Mutating a minibinder against a DUF669 domain-containing protein

The target was a DUF669 domain-containing protein.

Target sequence: MENTKENTGIAGFAAMGKEVMDWDAKLVEEESSGQSLFRLLPEGEYDFEIEDLEKQYARSGAPMILLKLIVLPENGQKARVDDRLVLTPTARWKLNQFFKAIGQFEDAVKNGMNWDKAVYGKGRLILGHRTYDGKEYNQVKAYVIPSVPAVEKGKNTGW

Starting binder sequence: QRRQLYREARSFARNGGDFDPLIRLARRVVRYMHQQQQPQSQRLQRLVRALEDLLRNPHPDNYEEHLVAILEVLELAEREERERRRNQ

In silico complex, binder last:
Amino acid sequence: MENTKENTGIAGFAAMGKEVMDWDAKLVEEESSGQSLFRLLPEGEYDFEIEDLEKQYARSGAPMILLKLIVLPENGQKARVDDRLVLTPTARWKLNQFFKAIGQFEDAVKNGMNWDKAVYGKGRLILGHRTYDGKEYNQVKAYVIPSVPAVEKGKNTGW
Amino acid sequence: QRRQLYREARSFARNGGDFDPLIRLARRVVRYMHQQQQPQSQRLQRLVRALEDLLRNPHPDNYEEHLVAILEVLELAEREERERRRNQ
């Protein structure tokens, strides 16, 4: 339901140094998941998972994928980051990079792009920022193509 | 001129960039295309209109659409210029 955060300290003199609430204390809405999911992260390389993807159409009429990513910092809270893949030959370089990053490029070359399978993909990305109207937003700068160990067979799901 | 615009667009694709500079590049591309006196195919005209439509309400969610639209216009314009020179 509607949530409004109000940071009202309860003046307590609890013997153990713990603050307590009155029986009728007003609840406050926490600025939590929504705000935390849209938080700006430092630029850098991060693990990501795909939360969801949606088939859409660009204004040009070209098919487009909205990737709803969750970026997973090692030492911080995760963030939602969206990216968009336009399905045209002009943008094939980005499609190739993405499918390589999630370890599905060979299958996509052989059998075509499989978006039902891609939604289970995980990998690493390079996160940057873009500015609009004085505000900064996370942007996916690139998807990271993984290295394959030379001495082992290709058992990795990433590249 | 077209090559410079293309190099700038490719830089956004390789390096990323802020939204306002991308929109300024998009506007320069549209202006360039309107200043051309050579015939443009229906497909090229449609791509230019799609870019114009994106520019009517620019939003950061459309960043990737703007970039691809810029590249599509410039690549097709280059291809059509080469074909005109071949047919002389």

Binding was never measured; every structure and effect described here came from computational prediction.

The first variant carried E65A. Glu65, in the binder's fourth helix, lay against target Ala58 and hydrogen-bonded to the backbone of target Arg59. Introducing the mutation greatly lowered the predicted affinity, and the starting design remained the incumbent. No reliable bound arrangement emerged, probably because a methyl group can neither fill the space nor accept the hydrogen bond.

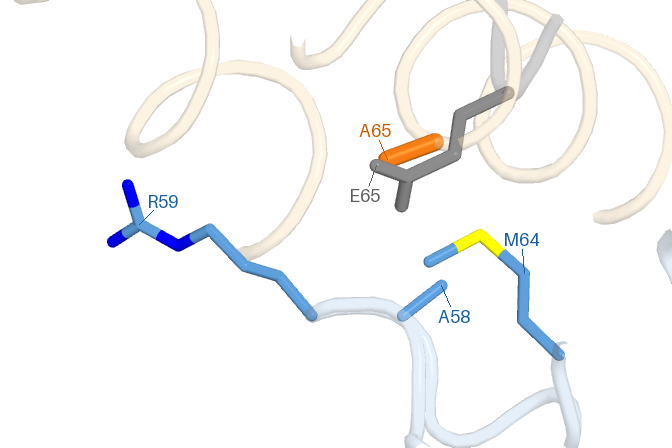
E65A beside target Ala58, Arg59 and Met64, with the old side chain gray, the new one orange and target residues blue. Here and below, any dashes link polar atoms that lie close in one sampled model; the description keeps to bonds found in a majority of the models.

D18L altered the loop before the binder's second helix, where Asp18 rested on target Thr131 and hydrogen-bonded to both its backbone and its side chain. Following this mutation, the binder was predicted to bind far more weakly. Its position on the target became uncertain. Leucine branches much as aspartate does but has no polar atoms in its side chain, suggesting that shape alone was insufficient.

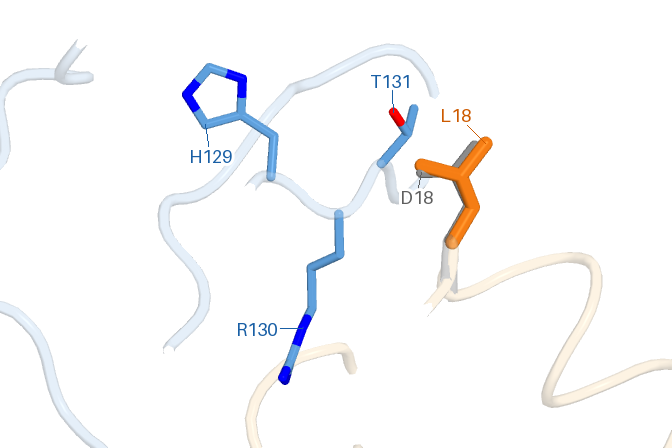
D18L, laid onto the earlier design's pose, near target His129, Arg130 and Thr131.

D18T was paired with E75S, which shortened a fourth-helix glutamate that hydrogen-bonded to target Thr90. This variant was dropped, with much poorer predicted binding. It could not be placed with confidence, and the pairing left each mutation's share unclear.

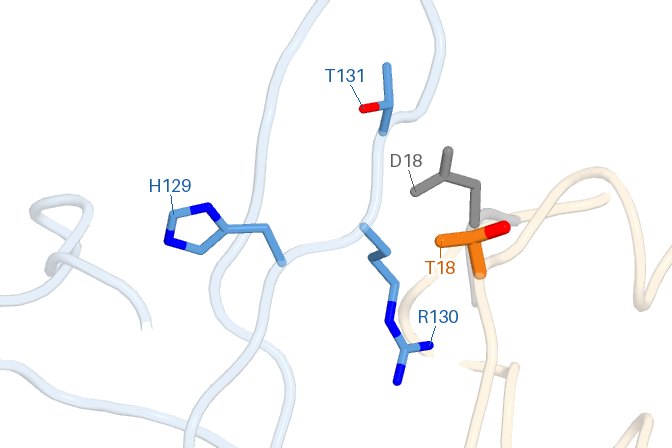
D18T near target His129, Arg130 and Thr131.

E65M returned to the binder glutamate beside target Ala58 and Arg59. The prediction was a large reduction in binding, with no dependable complex. Methionine has similar reach, but its sulfur is a poor hydrogen-bond acceptor, so length was apparently not enough.

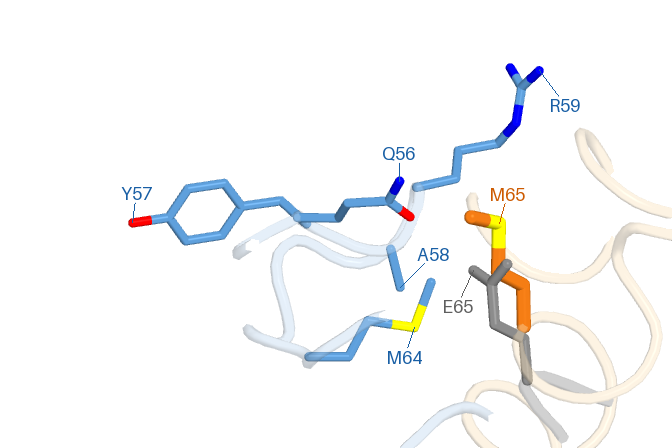
E65M near target Ala58, Arg59 and Met64.

E65F put an aromatic ring at the same site. Introducing it sharply lowered the computed affinity and left the binding mode unresolved. The extra nonpolar surface seemingly could not make up for losing the bond to the target backbone.

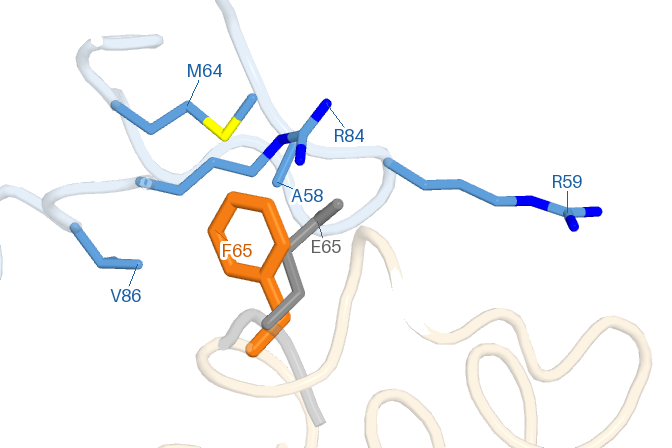
E65F among target Ala58, Arg59, Met64, Arg84 and Val86.

Y63W enlarged the ring of binder Tyr63, which leaned from the fourth helix onto target Arg130. Following the mutation, predicted binding was about as strong as before, and the incumbent was retained. Tryptophan also lay against Arg130, presumably because either aromatic face suits an arginine side chain.

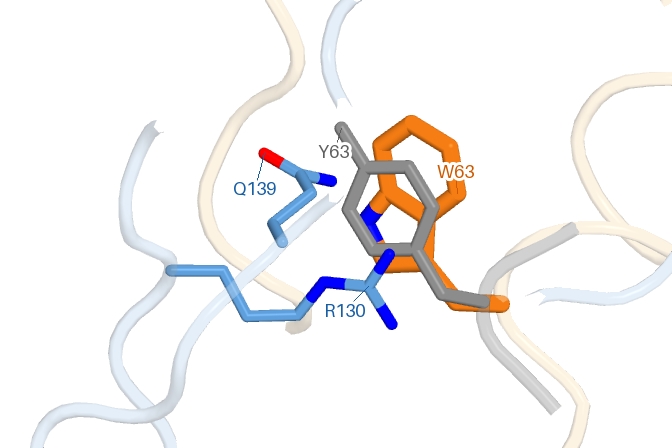
Y63W beside target Arg130 and Gln139.

L54R replaced a leucine in the binder's third helix that touched target Arg59. The variant was predicted to bind worse and was set aside. No clear pose was found; exchanging a nonpolar contact for a positive charge beside another arginine may have caused repulsion.

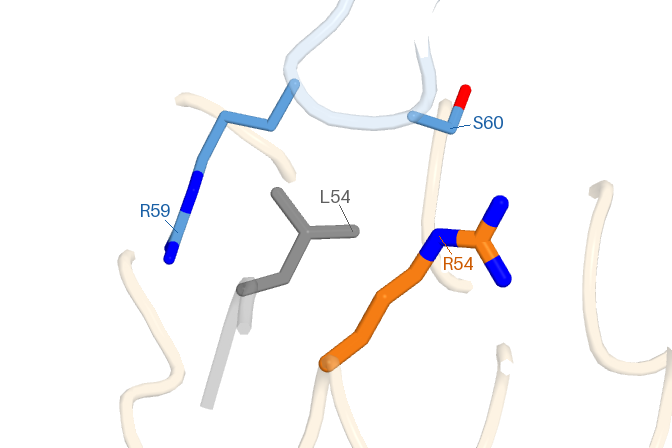
L54R beside target Arg59 and Ser60.

E65A was then combined with L71I, at a fourth-helix leucine that rested on target Thr90. The prediction called for greatly reduced binding, again without a trustworthy pose. Since E65A had done this alone, little could be learned about the isoleucine.

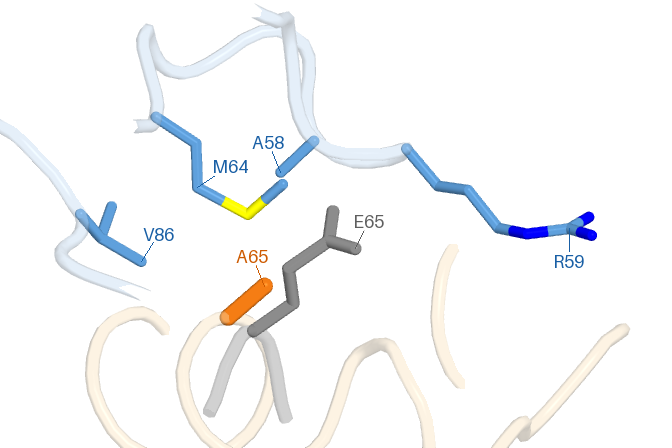
E65A near target Ala58, Arg59, Met64 and Val86.

D18T was next made by itself, at the binder aspartate that held target Thr131. Introducing it cut the predicted affinity severely and left the complex ill-defined. The earlier pair therefore had not needed E75S to fare poorly. A threonine hydroxyl, shorter in reach and uncharged, probably could not reproduce the carboxylate's hydrogen bonds.

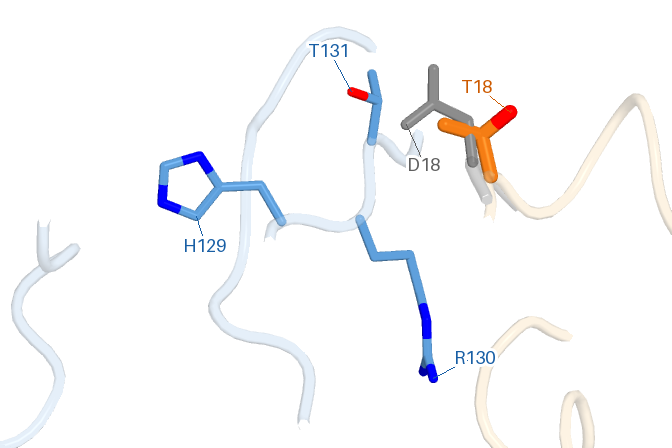
D18T on its own, near target His129, Arg130 and Thr131.

E64D and E65K changed adjacent glutamates in the binder. Glu64 formed a salt bridge with target Arg130 and touched Arg84, though it also lay near the like-charged Asp83; Glu65 bonded to the Arg59 backbone. Following these mutations, modelled binding was far weaker, with no settled pose. Shortening one acid and reversing the other's charge could each have been costly on this arginine-rich surface.

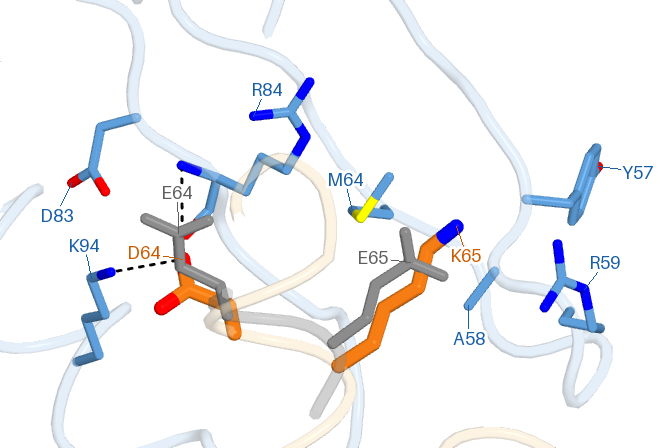
E64D and E65K near target Arg59, Met64, Asp83 and Arg84.

D20N and E64Y altered binder Asp20, which grazed target Thr131 from the second helix, and the salt-bridging Glu64. The variant was rejected for weaker predicted binding. Asn20 brushed target Tyr132, Tyr64 spread across target Arg84, Leu85, Val86, Trp93 and Lys94, and binder Val68 reached target Ala91. However, the Arg130 salt bridge vanished, along with binder Gly17's hydrogen bond to target Gln139, Asp18's packing on Thr131 and the backbone pairing of binder Phe19 with Thr131. The added packing apparently did not repay these losses, though neither mutation was tested alone.

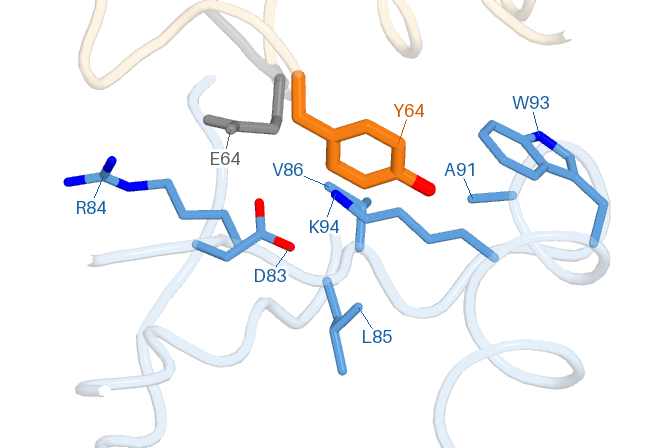
E64Y among target Arg84, Leu85, Val86, Trp93 and Lys94.

D18A removed the binder carboxylate at target Thr131, while E72K reversed the charge of a fourth-helix residue touching target Thr90. Binding was predicted to fall steeply, and no credible pose remained. The other substitutions of Asp18 suggested that D18A could account for this, leaving the effect of E72K unknown.

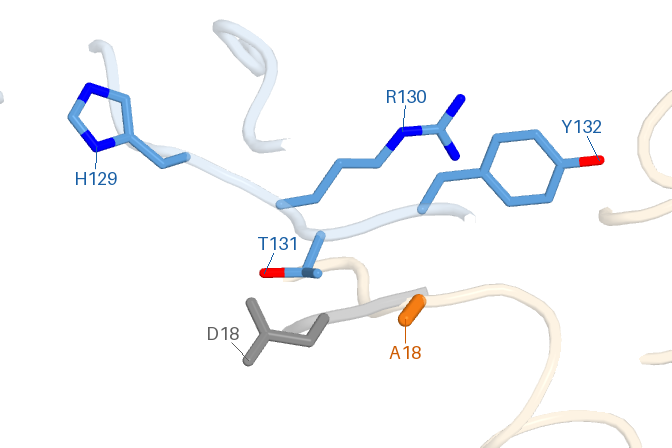
D18A near target His129, Arg130, Thr131 and Tyr132.

P60H replaced the proline at the start of the binder's fourth helix, which sat against target Tyr132. Introducing it greatly raised the predicted affinity, and the variant became the incumbent. His60 kept the Tyr132 contact, added target Tyr137 and hydrogen-bonded through its backbone to target Arg130; neighboring binder His59 also settled on Tyr132. The imidazole probably suited the tyrosine rings, and removing proline freed a backbone NH that may have supplied the new bond.

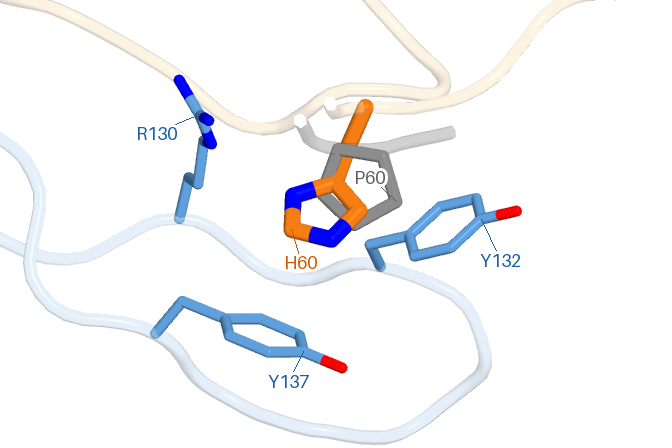
P60H beside target Arg130, Tyr132 and Tyr137.

E65L was made in this new background, where binder Glu65 touched target Ala58 and Met64 and still bonded to the Arg59 backbone. Following the mutation, the binder was expected to bind more weakly, so the incumbent stood. Leu65 contacted target Ala58, Met64 and Val86 but made no hydrogen bond, while binder Leu54 and His59 lost their contacts with target Arg59 and Tyr132, respectively. As with the other replacements here, nonpolar packing seemed a poor exchange for the carboxylate.

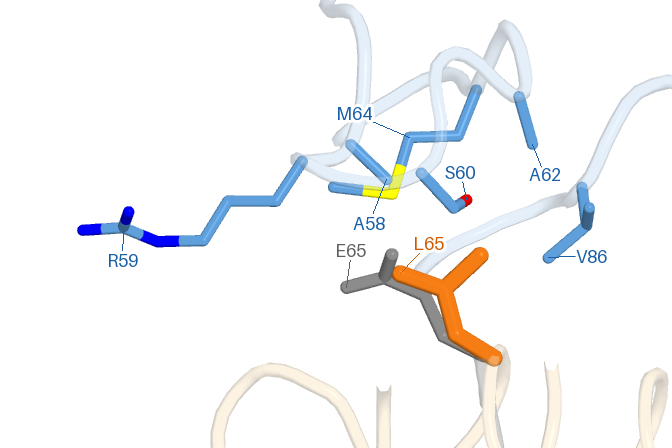
E65L among target Ala58, Arg59, Met64 and Val86.

Y63K changed the binder tyrosine that lay on target Arg130 and, in the incumbent, also hydrogen-bonded to target Gln139. The variant was discarded, its predicted binding far worse and its placement uncertain. Given that tryptophan had been tolerated earlier, the likely causes were the loss of the ring and a new positive charge beside Arg130.

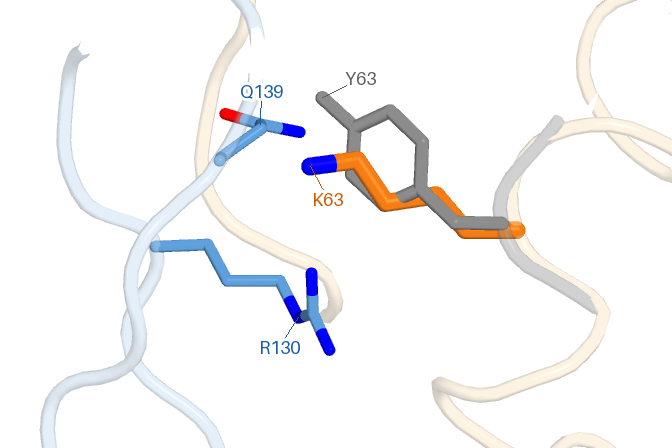
Y63K beside target Arg130 and Gln139.

A26G and A69L changed alanines in the binder's second and fourth helices, neither in steady contact with the target. The prediction was enhanced binding, and the double mutant became the incumbent. Gly26 still had no steady contact, and Leu69 only skimmed target Ser60. Elsewhere, the backbone of binder Pro58 bonded to target Tyr132, and binder Val68 and Glu72 met target Ala91 and Thr88, respectively, although binder His59 left Tyr132. The binder may have reseated slightly, but neither mutation could be credited individually.

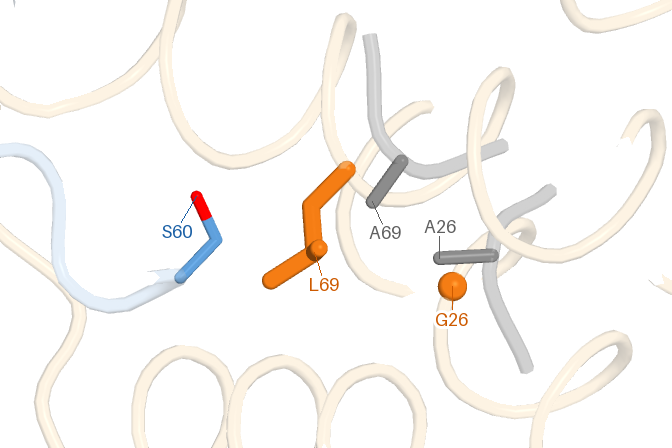
A69L and A26G, with target Ser60.

H66F replaced a histidine in the binder's fourth helix that had no persistent target contact. Introducing it raised the predicted affinity, and it too was carried forward. Phe66 likewise stayed clear of the target, yet the backbone of binder Asp53 gained a hydrogen bond to target Arg59, and binder Glu64 gained a salt bridge to target Arg84. The effect was presumably indirect; the contacts did not reveal how it arose.

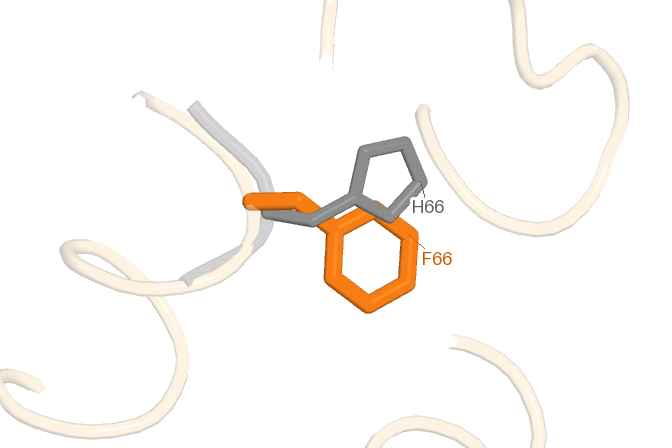
H66F, with no target residue close enough to be drawn.

The best design overall carried A26G, P60H, H66F and A69L. It was predicted to bind far better than the starting design, through a confidently modelled interface.

Final binder sequence: QRRQLYREARSFARNGGDFDPLIRLGRRVVRYMHQQQQPQSQRLQRLVRALEDLLRNPHHDNYEEFLVLILEVLELAEREERERRRNQ

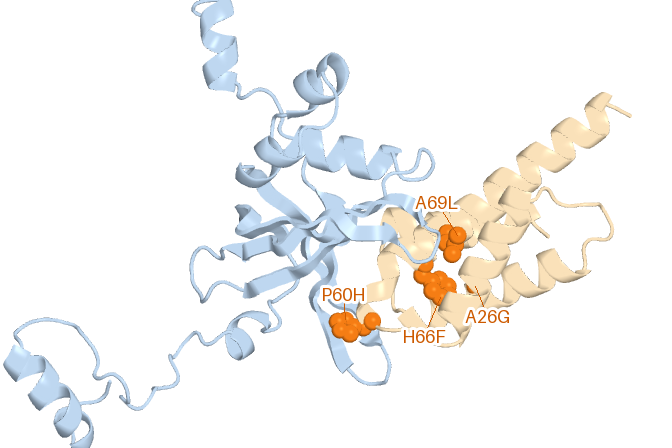
The final complex, with the target pale blue, the binder pale orange and the side chains that differ from the start shown as orange spheres.

For this target, the predictions favored binder carboxylates placed for specific hydrogen bonds: Asp18 at target Thr131, flanked by the backbone bonds of Gly17 and Phe19, and Glu65 at the backbone of target Arg59. Every replacement tried at either position weakened predicted binding. Binder Asp53, Asp61 and Glu64 formed salt bridges with the target's Arg59, Arg84 and Arg130, although only Glu64 was mutated, and never alone.

The predictions also favored histidine over proline at binder position 60, against target Tyr132 and Tyr137, an aromatic ring at 63, against target Arg130, and leucine at 54, against target Arg59. Phe66 and the Gly26 and Leu69 pair helped with little or no direct contact. Binder Val68, Leu71, Glu72 and Glu75 covered the target surface from Val86 to Ala91, but their individual needs were not established. The changes to avoid, by these predictions, were placing positive charges beside the target's arginines and trading anchoring hydrogen bonds for nonpolar bulk.